# Interface chemistry of a minibinder against a Marinobacter antirestriction protein

The target was an antirestriction protein from Marinobacter, possibly a single domain of it. Its binding site was a largely helical surface bordered by loops and strand residues. An 82-residue minibinder was mutated against this site, and each variant was compared with the best design so far. All complex structures were predicted, and effects on binding were computed from them rather than measured.

Target sequence: MVPRSKPEETPMTEQAIETPLICSRVSDEQRMNILPRYAGKHFMLLEGLIYKVMGEYSEAYQGGYWIMWELSNGAFYMAPGDRRETFPMTCAGNWYSGTMTADAAGVVACLVAFNRLAWHTREERFINLFYGLREWAAEHPEASEIFAAID

Starting binder sequence: MFEIDEEEYPEALRELAGKGPERLEKLNDVLEEVLDDDDYDRFLEHFMPIMLEFVRTAPSMSEEEFDRELEKLKEELKRALR

Structure prediction before any mutation:
Amino acid sequence: MVPRSKPEETPMTEQAIETPLICSRVSDEQRMNILPRYAGKHFMLLEGLIYKVMGEYSEAYQGGYWIMWELSNGAFYMAPGDRRETFPMTCAGNWYSGTMTADAAGVVACLVAFNRLAWHTREERFINLFYGLREWAAEHPEASEIFAAID
Amino acid sequence: MFEIDEEEYPEALRELAGKGPERLEKLNDVLEEVLDDDDYDRFLEHFMPIMLEFVRTAPSMSEEEFDRELEKLKEELKRALR
């Protein structure tokens, strides 16, 4: 039996997901700090991979500014900055074809990139980012499209 | 505090990725070699401009230039992080 003085307070009750996830926009002043904070030494590879995946999934993607978001479960993601924009998305590997908002497309690009980087680096941090973002994706209005695209 | 051009830098990363995976992977290998997890605050404050300039110019480099300039970058970072 673990002593009552263990450092974690009530995380088991919170993991029953009775507390809503909070998604907060990263300020422009903090953008440089965010990627190294979550990806460590791999922060340039992660960012470049996210953009590469977005281009693989959507021929309509032409670059531009991305918003970075932090999640209260310790994960993060980024998405194309024009939140009203939609993207045709395709994945040849699973035959997915559909249209997503910029926010959902960003979730897909980040989930795929986190998964690829987890395999490349063997670091648990990218596994944790993947599942943390996956938890957010499950609450997303476009969850069905997101999960179809990454399957 | 140091500022990043939020449009030029992502565009250059996208261009590097478009030349195949090797350039981004080589750059990542340099960062793995020279950075500790404890160094990133100093890295962001003092050395990110050097990294951003390298990333902005790299798409115009030949493979030989890229490898040569990357080695120079690695030595510069090692010296500065000491």
């Amino acid at each position: 039996m673990v002593p009552r003085s263990k450092p974690e307070e009530t995380p088991m009750t919170e993991q029953a997901i009775e507390t809503p996830l909070i998604c907060s926009r990263v300020s422009d002043e903090q953008r440089m700090n965010i990627l190294p904070r979550y990806a460590g030494k791999h922060f340039m590879l992660l960012e470049g991979l996210i953009y590469k995946v977005m281009g693989e999934y959507s021929e309509a993607y032409q670059g531009g500014y991305w918003i970075m978001w932090e999640l209260s479960n310790g994960a993060f993601y980024m998405a194309p900055g024009d939140r009203r924009e939609t993207f045709p998305m395709t994945c040849a590997g699973n035959w997915y074809s559909g249209t997503m908002t910029a926010d959902a497309a960003g979730v897909v690009a980040c989930l795929v990139a986190f998964n690829r980087l987890a395999w490349h680096t063997r670091e648990e941090r990218f596994i944790n980012l993947f599942y943390g973002l996956r938890e957010w994706a499950a609450e997303h209005p476009e969850a069905s499209e997101i999960f179809a695209a990454i399957d | 505090m140091f500022e990043i051009d939020e449009e030029e830098y992502p565009e250059a990363l996208r261009e590097l990725a478009g030349k195949g995976p090797e350039r981004l992977e080589k750059l990542n290998d340099v960062l793995e070699e020279v950075l500790d997890d404890d160094d990133y605050d100093r890295f962001l404050e003092h050395f990110m401009p050097i990294m951003l300039e390298f990333v902005r110019t790299a798409p115009s480099m030949s493979e030989e230039e890229f490898d040569r300039e990357l080695e120079k970058l690695k030595e510069e970072l090692k010296r500065a992080l000491r």

All mutations were made in the binder.

## Helices 1 and 2 across the site

The first variant, E6I with E32Y, gave a predicted loss. In helix 1, E6 had formed a salt bridge with target R31 while lying near the like charge of D28; isoleucine instead rested against target Y65. In helix 2, E32 had touched target K41 and H42, whereas tyrosine kept only K41. Binder Y9 also lost contact with target M44. Either mutation could have been responsible.

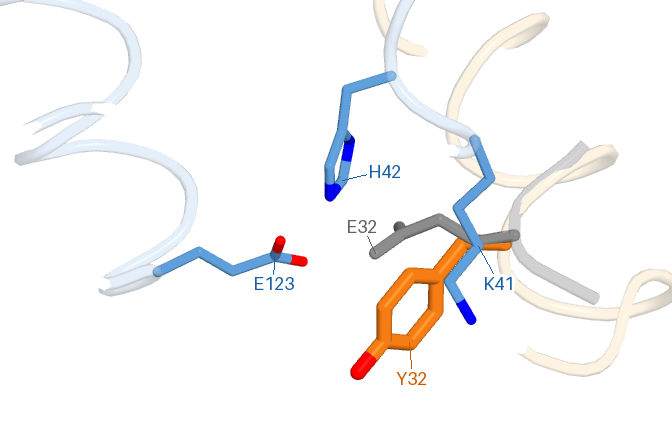
E32Y near target K41, H42 and E123, with the old side chain in gray, the new one in orange and target residues in blue. These views use one predicted model apiece and draw its polar contacts as dashes; the discussion ignores those that don't recur across predictions.

Combining L24H, N28H and D37G produced a large predicted loss. In helix 2, L24 had lain against target G48, and N28 had hydrogen-bonded to target H42 and touched L45. The loop residue D37 had only grazed target K41. The variant could not be placed reliably on the target, so its new contacts were unknown.

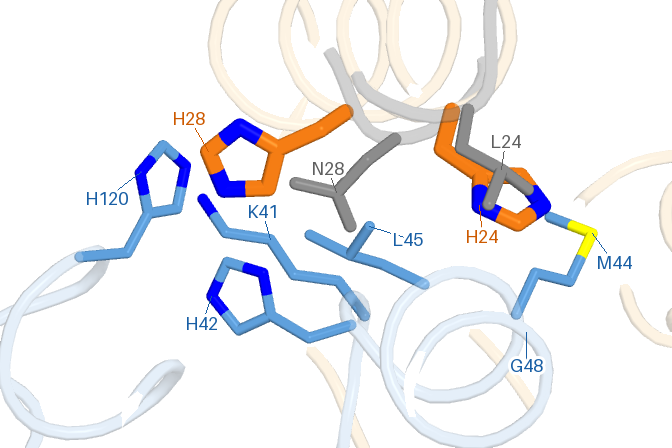
N28H and L24H with target H42, M44, L45 and G48.

A predicted loss followed E25L with L31Y, both in helix 2. Position 25, previously without a stable contact, now brushed target L45 and H120. Position 31 left target M44 for K41 and F43. Giving up leucine's nonpolar contact with the methionine may have been costly, although the mutations were not separated.

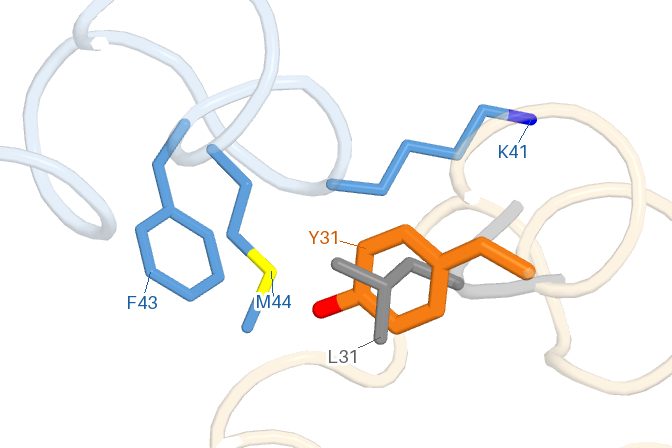
L31Y beside target K41, F43 and M44.

E6M, Y9I and L27F together led to a predicted loss. They removed the glutamate paired with target R31 and altered Y9 in helix 1 and L27 in helix 2, both neighbours of target M44. The modelled binding position was too uncertain to show what replaced these interactions.

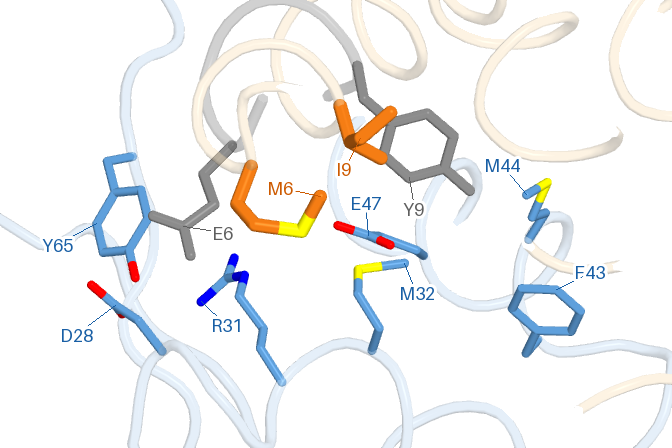
E6M and Y9I near target D28, R31, M32 and M44.

## Helix 1 and the surface around target Y51

The combination of P10Q, R14Q and M48F brought a predicted gain and became the best design so far. P10 had rested on target Y51, while Q10 reached target R31, Y65 and W66 and hydrogen-bonded to the W66 backbone. Q14 retained arginine's contacts with target Y51 and G63 and added a hydrogen bond to the backbone of G64. In helix 3, F48 met target M32 and F43, as methionine had. Elsewhere, binder Y40 gained contact with target P36, and binder E6 no longer lay close to target D28.

Glutamine's amide can both donate and accept hydrogen bonds, which plausibly suited the exposed backbone here, but no single mutation could be credited.

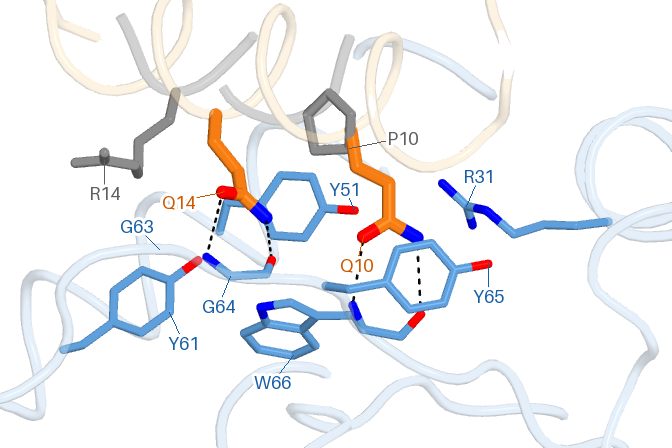
R14Q and P10Q with target R31, Y51, G64, Y65 and W66.

On this new background, Q10D caused a predicted loss. Aspartate formed a salt bridge with target R31 but sat near the negative E47 and lacked the bond to W66. Binder E6 and E7 also lost contact with target Y65. A longer, neutral amide appeared to fit this mixed-charge region better.

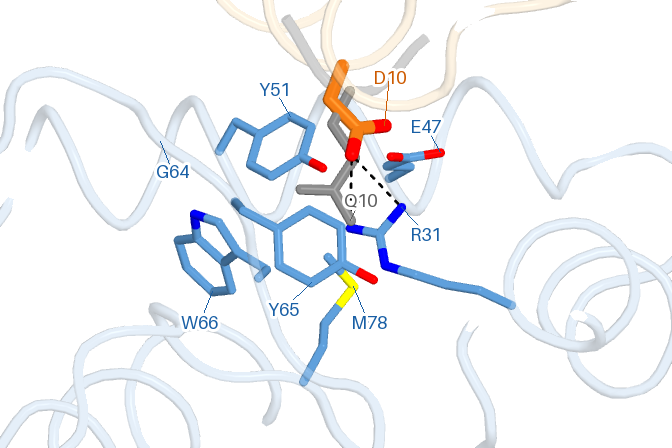
Q10D among target R31, E47, Y65 and W66.

L13Y, in helix 1, resulted in a large predicted loss. Leucine had fitted against target E47, G48 and Y51. Tyrosine kept these neighbours and added a hydrogen bond to the backbone of target M44, but binder E6 and Q10 lost target Y65, and binder V55 lost target M44. The larger ring may have disturbed the surrounding fit by more than its hydrogen bond could repay.

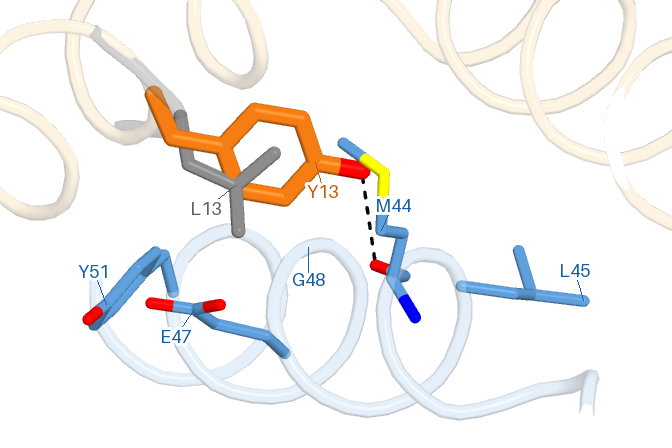
L13Y against target M44, E47, G48 and Y51.

## The target surface from K41 to L49

E7Q with E32H left predicted binding essentially unchanged, and neither was retained. In helix 1, Q7 touched target Y65 just as glutamate had. In helix 2, H32 made only glancing contact with target K41 and H42, where E32 had packed more closely. Neither negative charge seemed essential.

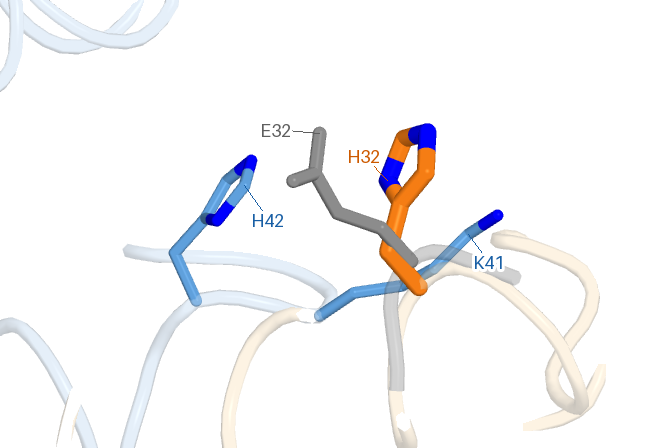
E32H beside target K41 and H42.

For N28V in helix 2, the result was a large predicted loss. Valine preserved contact with target L45 but could not reproduce asparagine's hydrogen bond to H42, and binder L35 lost target K41. This suggested that the polar amide supplied something nonpolar packing could not.

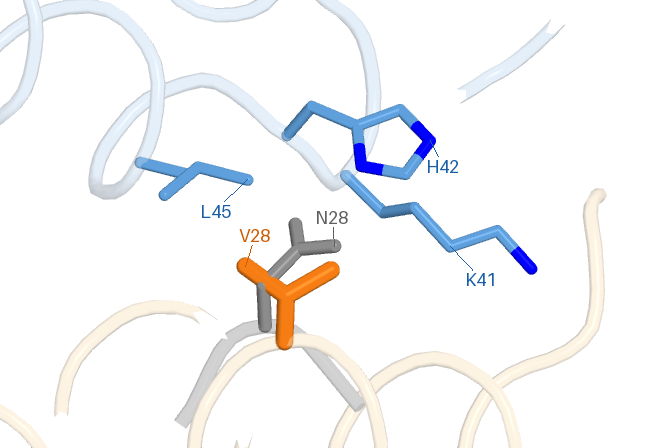
N28V with target K41, H42 and L45.

A large predicted loss came with L13K. Lysine formed a salt bridge with target E47 and touched M44, but gave up leucine's contacts with G48 and Y51. Binder Q10 gained hydrogen bonds to target R31 and Y51, while binder M51 lost target M44. Stripping water from a charged group is costly, and together with L13Y this result pointed to a position suited to a medium-sized nonpolar residue.

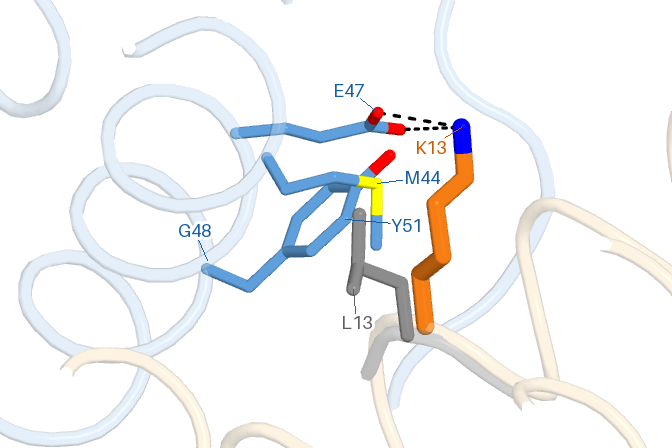
L13K near target M44, E47, G48 and Y51.

E25F, in helix 2, yielded a predicted gain and was carried forward. Glutamate had scarcely reached target L45, whereas phenylalanine lay against L45, L49 and H120. The ring probably covered a largely nonpolar patch that the charged side chain had left unused. Leucine, tried here earlier alongside L31Y, had only skimmed that patch.

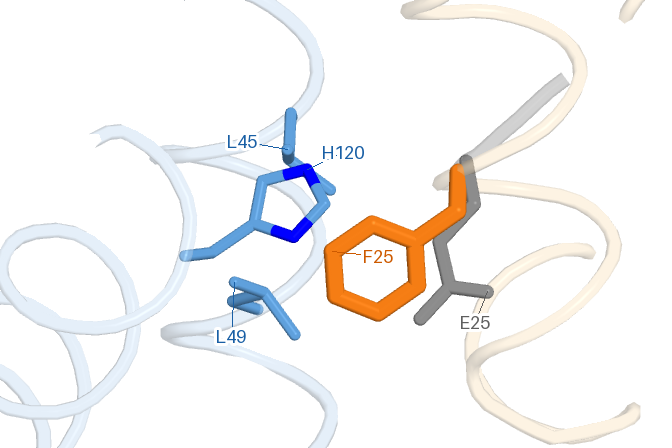
E25F with target L45, L49 and H120.

Y9F with V55L gave a predicted gain, and both joined the best design so far. In helix 1, Y9 had been only lightly touching target M44 and E47, while F9 settled against M32 and M44. In helix 3, L55 reached target M44, where valine had no stable contact, and binder F47 also came to touch it. Closer nonpolar enclosure of this methionine may have outweighed the lost contacts, which included the salt bridge from binder E6 to target R31. Each mutation's share remained unresolved.

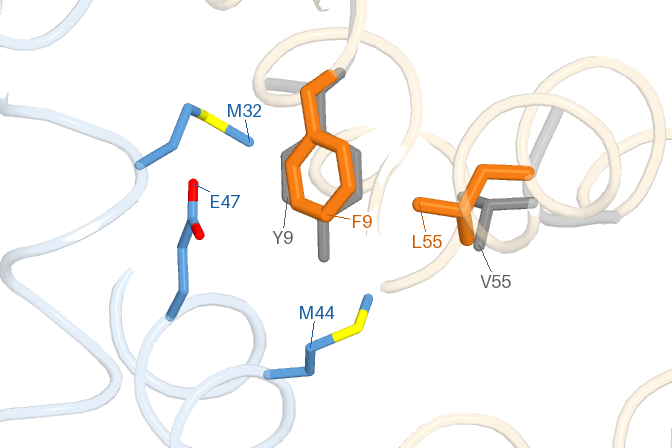
Y9F and V55L around target M32, M44 and E47.

## The rim and the surface around target G48

P21E with L44Y made no appreciable predicted difference and was set aside. In helix 2, P21 had grazed target K52. Glutamate contacted target L49 and K52 and formed a salt bridge with R116, but also approached the negative E56, so attraction and repulsion may have cancelled. In helix 3, Y44 lost leucine's contacts with target N33 and P36.

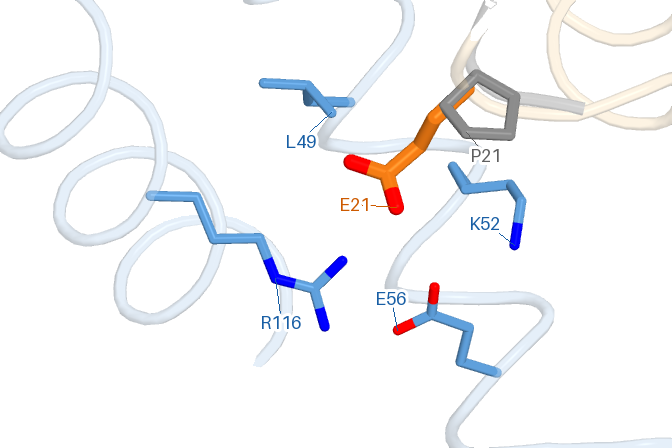
P21E among target L49, K52, E56 and R116.

L13V, L24Y and L35E together incurred a large predicted loss. The shorter V13 no longer reached target G48, while Y24 extended from G48 onto M44 and L45. In the loop, E35 stayed against target K41 and hydrogen-bonded to its backbone, but binder Y40 lost its own bond there. The bond from binder Q14 to target Y61 also disappeared. Altered packing over G48 was one possible cause.

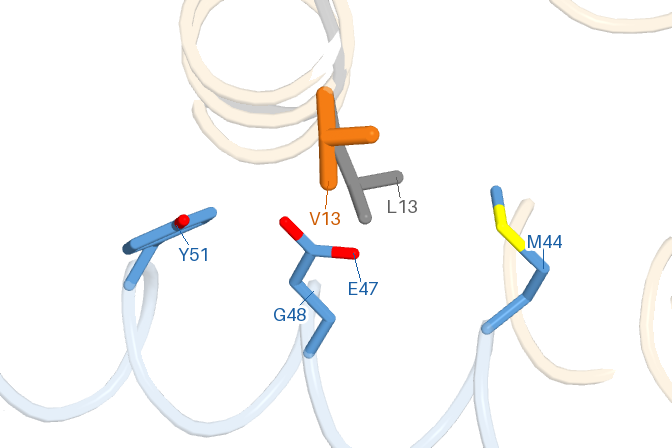
L13V beside target M44, E47, G48 and Y51.

Predicted binding stayed about level with I4V, which was not adopted. In the binder's N-terminal loop, isoleucine had rested on target M32, and valine barely reached it. Binder E6 regained its salt bridge with target R31. The loop contact was apparently either minor or compensated.

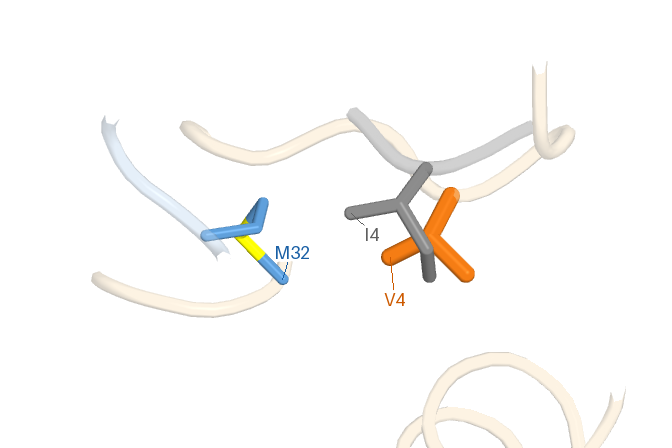
I4V next to target M32.

On its own, L24Y produced a large predicted loss. Tyrosine again spread from target G48 onto M44 and L45, and binder Q14 again lost its bond to target Y61. Binder L55 also left target M44. Because glycine lets helices approach closely, a bulky ring above it may have shifted the binder. This mutation could therefore have accounted for the earlier triple variant's loss, leaving the effects of L13V and L35E uncertain.

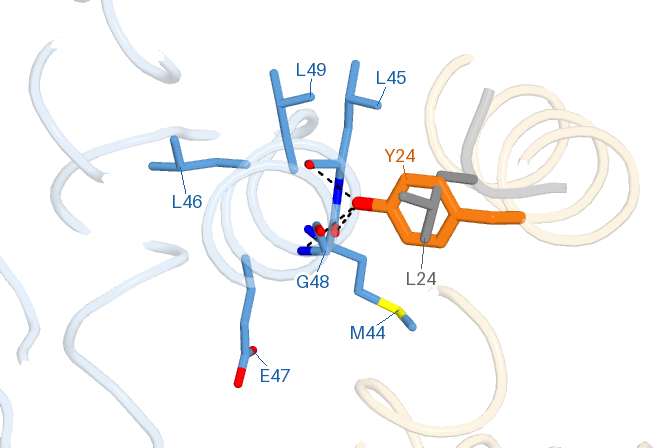
L24Y over target M44, L45, G48 and L49.

## Helices 2 and 3 along the helical surface

The variant carrying F25L, M51V and L55V showed a large predicted loss. L25 still touched target L45 and H120, and V51 still touched target M44, but V55 lost that methionine. Binder F47 also lost target F43 and M44, although binder F48 gained M44. Shrinking these side chains together probably thinned the hydrophobic packing, though none could be singled out.

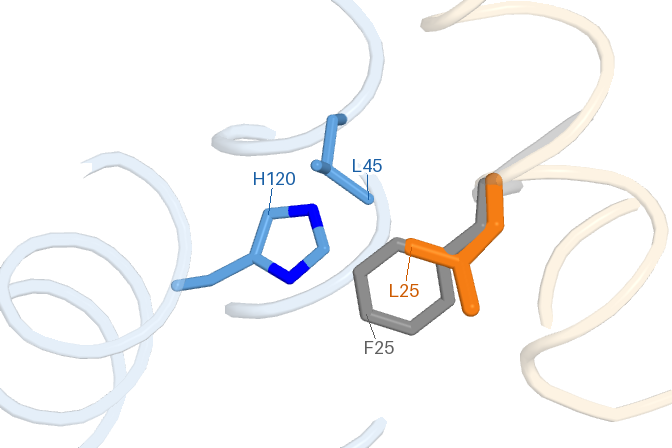
F25L against target L45 and H120.

L44Y alone was predicted to be roughly neutral, so leucine was kept. Leucine had contacted target N33 and P36, while tyrosine contacted M32 and N33 and hydrogen-bonded to N33. Since tyrosine had also been tolerated without stable contacts alongside P21E, this helix 3 position appeared permissive.

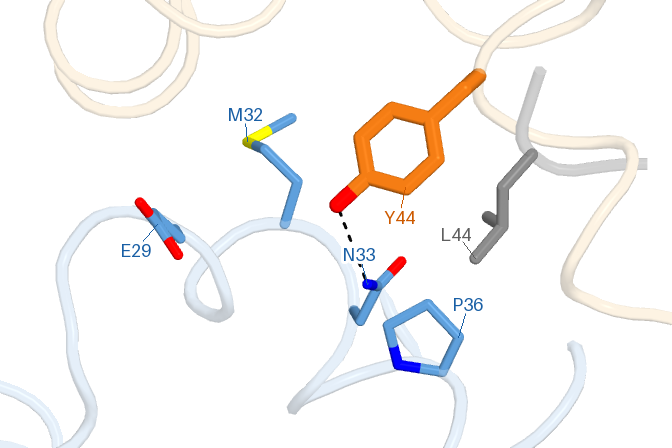
L44Y near target E29, M32, N33 and P36.

With N28A came a predicted loss. Alanine kept contact with target L45 but lacked the hydrogen bond to H42, and binder L27 lost target M44. New interactions of binder D37 with target K41 and R125 evidently did not compensate. As with valine, the missing amide offered the simplest explanation.

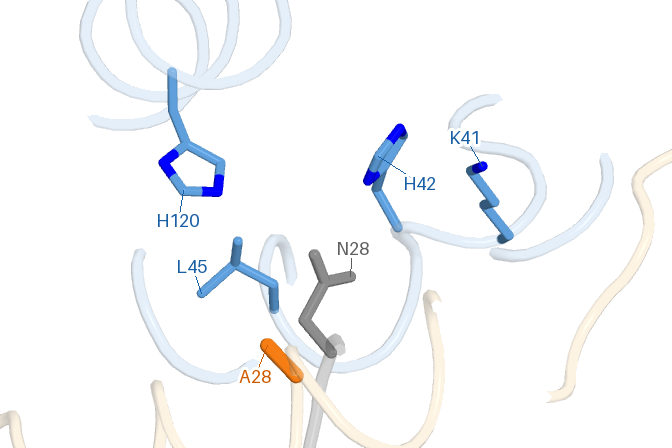
N28A with target K41, H42, L45 and H120.

## The interface as a whole

The best design overall carried Y9F, P10Q, R14Q, E25F, M48F and V55L. It showed a large predicted gain over the starting binder, and its interface was modelled with confidence.

Final binder sequence: MFEIDEEEFQEALQELAGKGPERLFKLNDVLEEVLDDDDYDRFLEHFFPIMLEFLRTAPSMSEEEFDRELEKLKEELKRALR

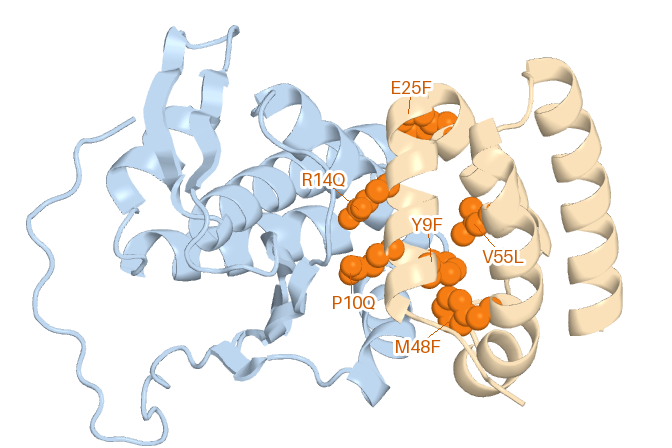
The final complex, with the target in pale blue, the binder in pale orange and side chains that differ from the start as orange spheres.

The predictions favored a hydrophobic enclosure of target M44, formed by binder F9, L13, L27, L31, F47, M51 and L55. Next to it, binder F48 covered target M32 and F43, and an aromatic ring at position 25 covered target L45 and H120. Leucine was preferred at positions 13 and 24, over target G48. Neutral amides suited the polar contacts, with N28 bonding to target H42, Q10 to target R31 and the W66 backbone, and Q14 to target Y61 and the G64 backbone. Single mutations supported the choices at 10, 13, 24, 25 and 28, while the others rested on combined mutations or contacts alone.

The changes tried at positions 4, 7, 21 and 44 had little predicted effect. The predictions argued against tyrosine at 13 or 24, lysine at 13, aspartate at 10, removing the amide at 28, and shrinking 25, 51 and 55 together. They favored close nonpolar fit and well-placed amides over salt bridges gained at the expense of either.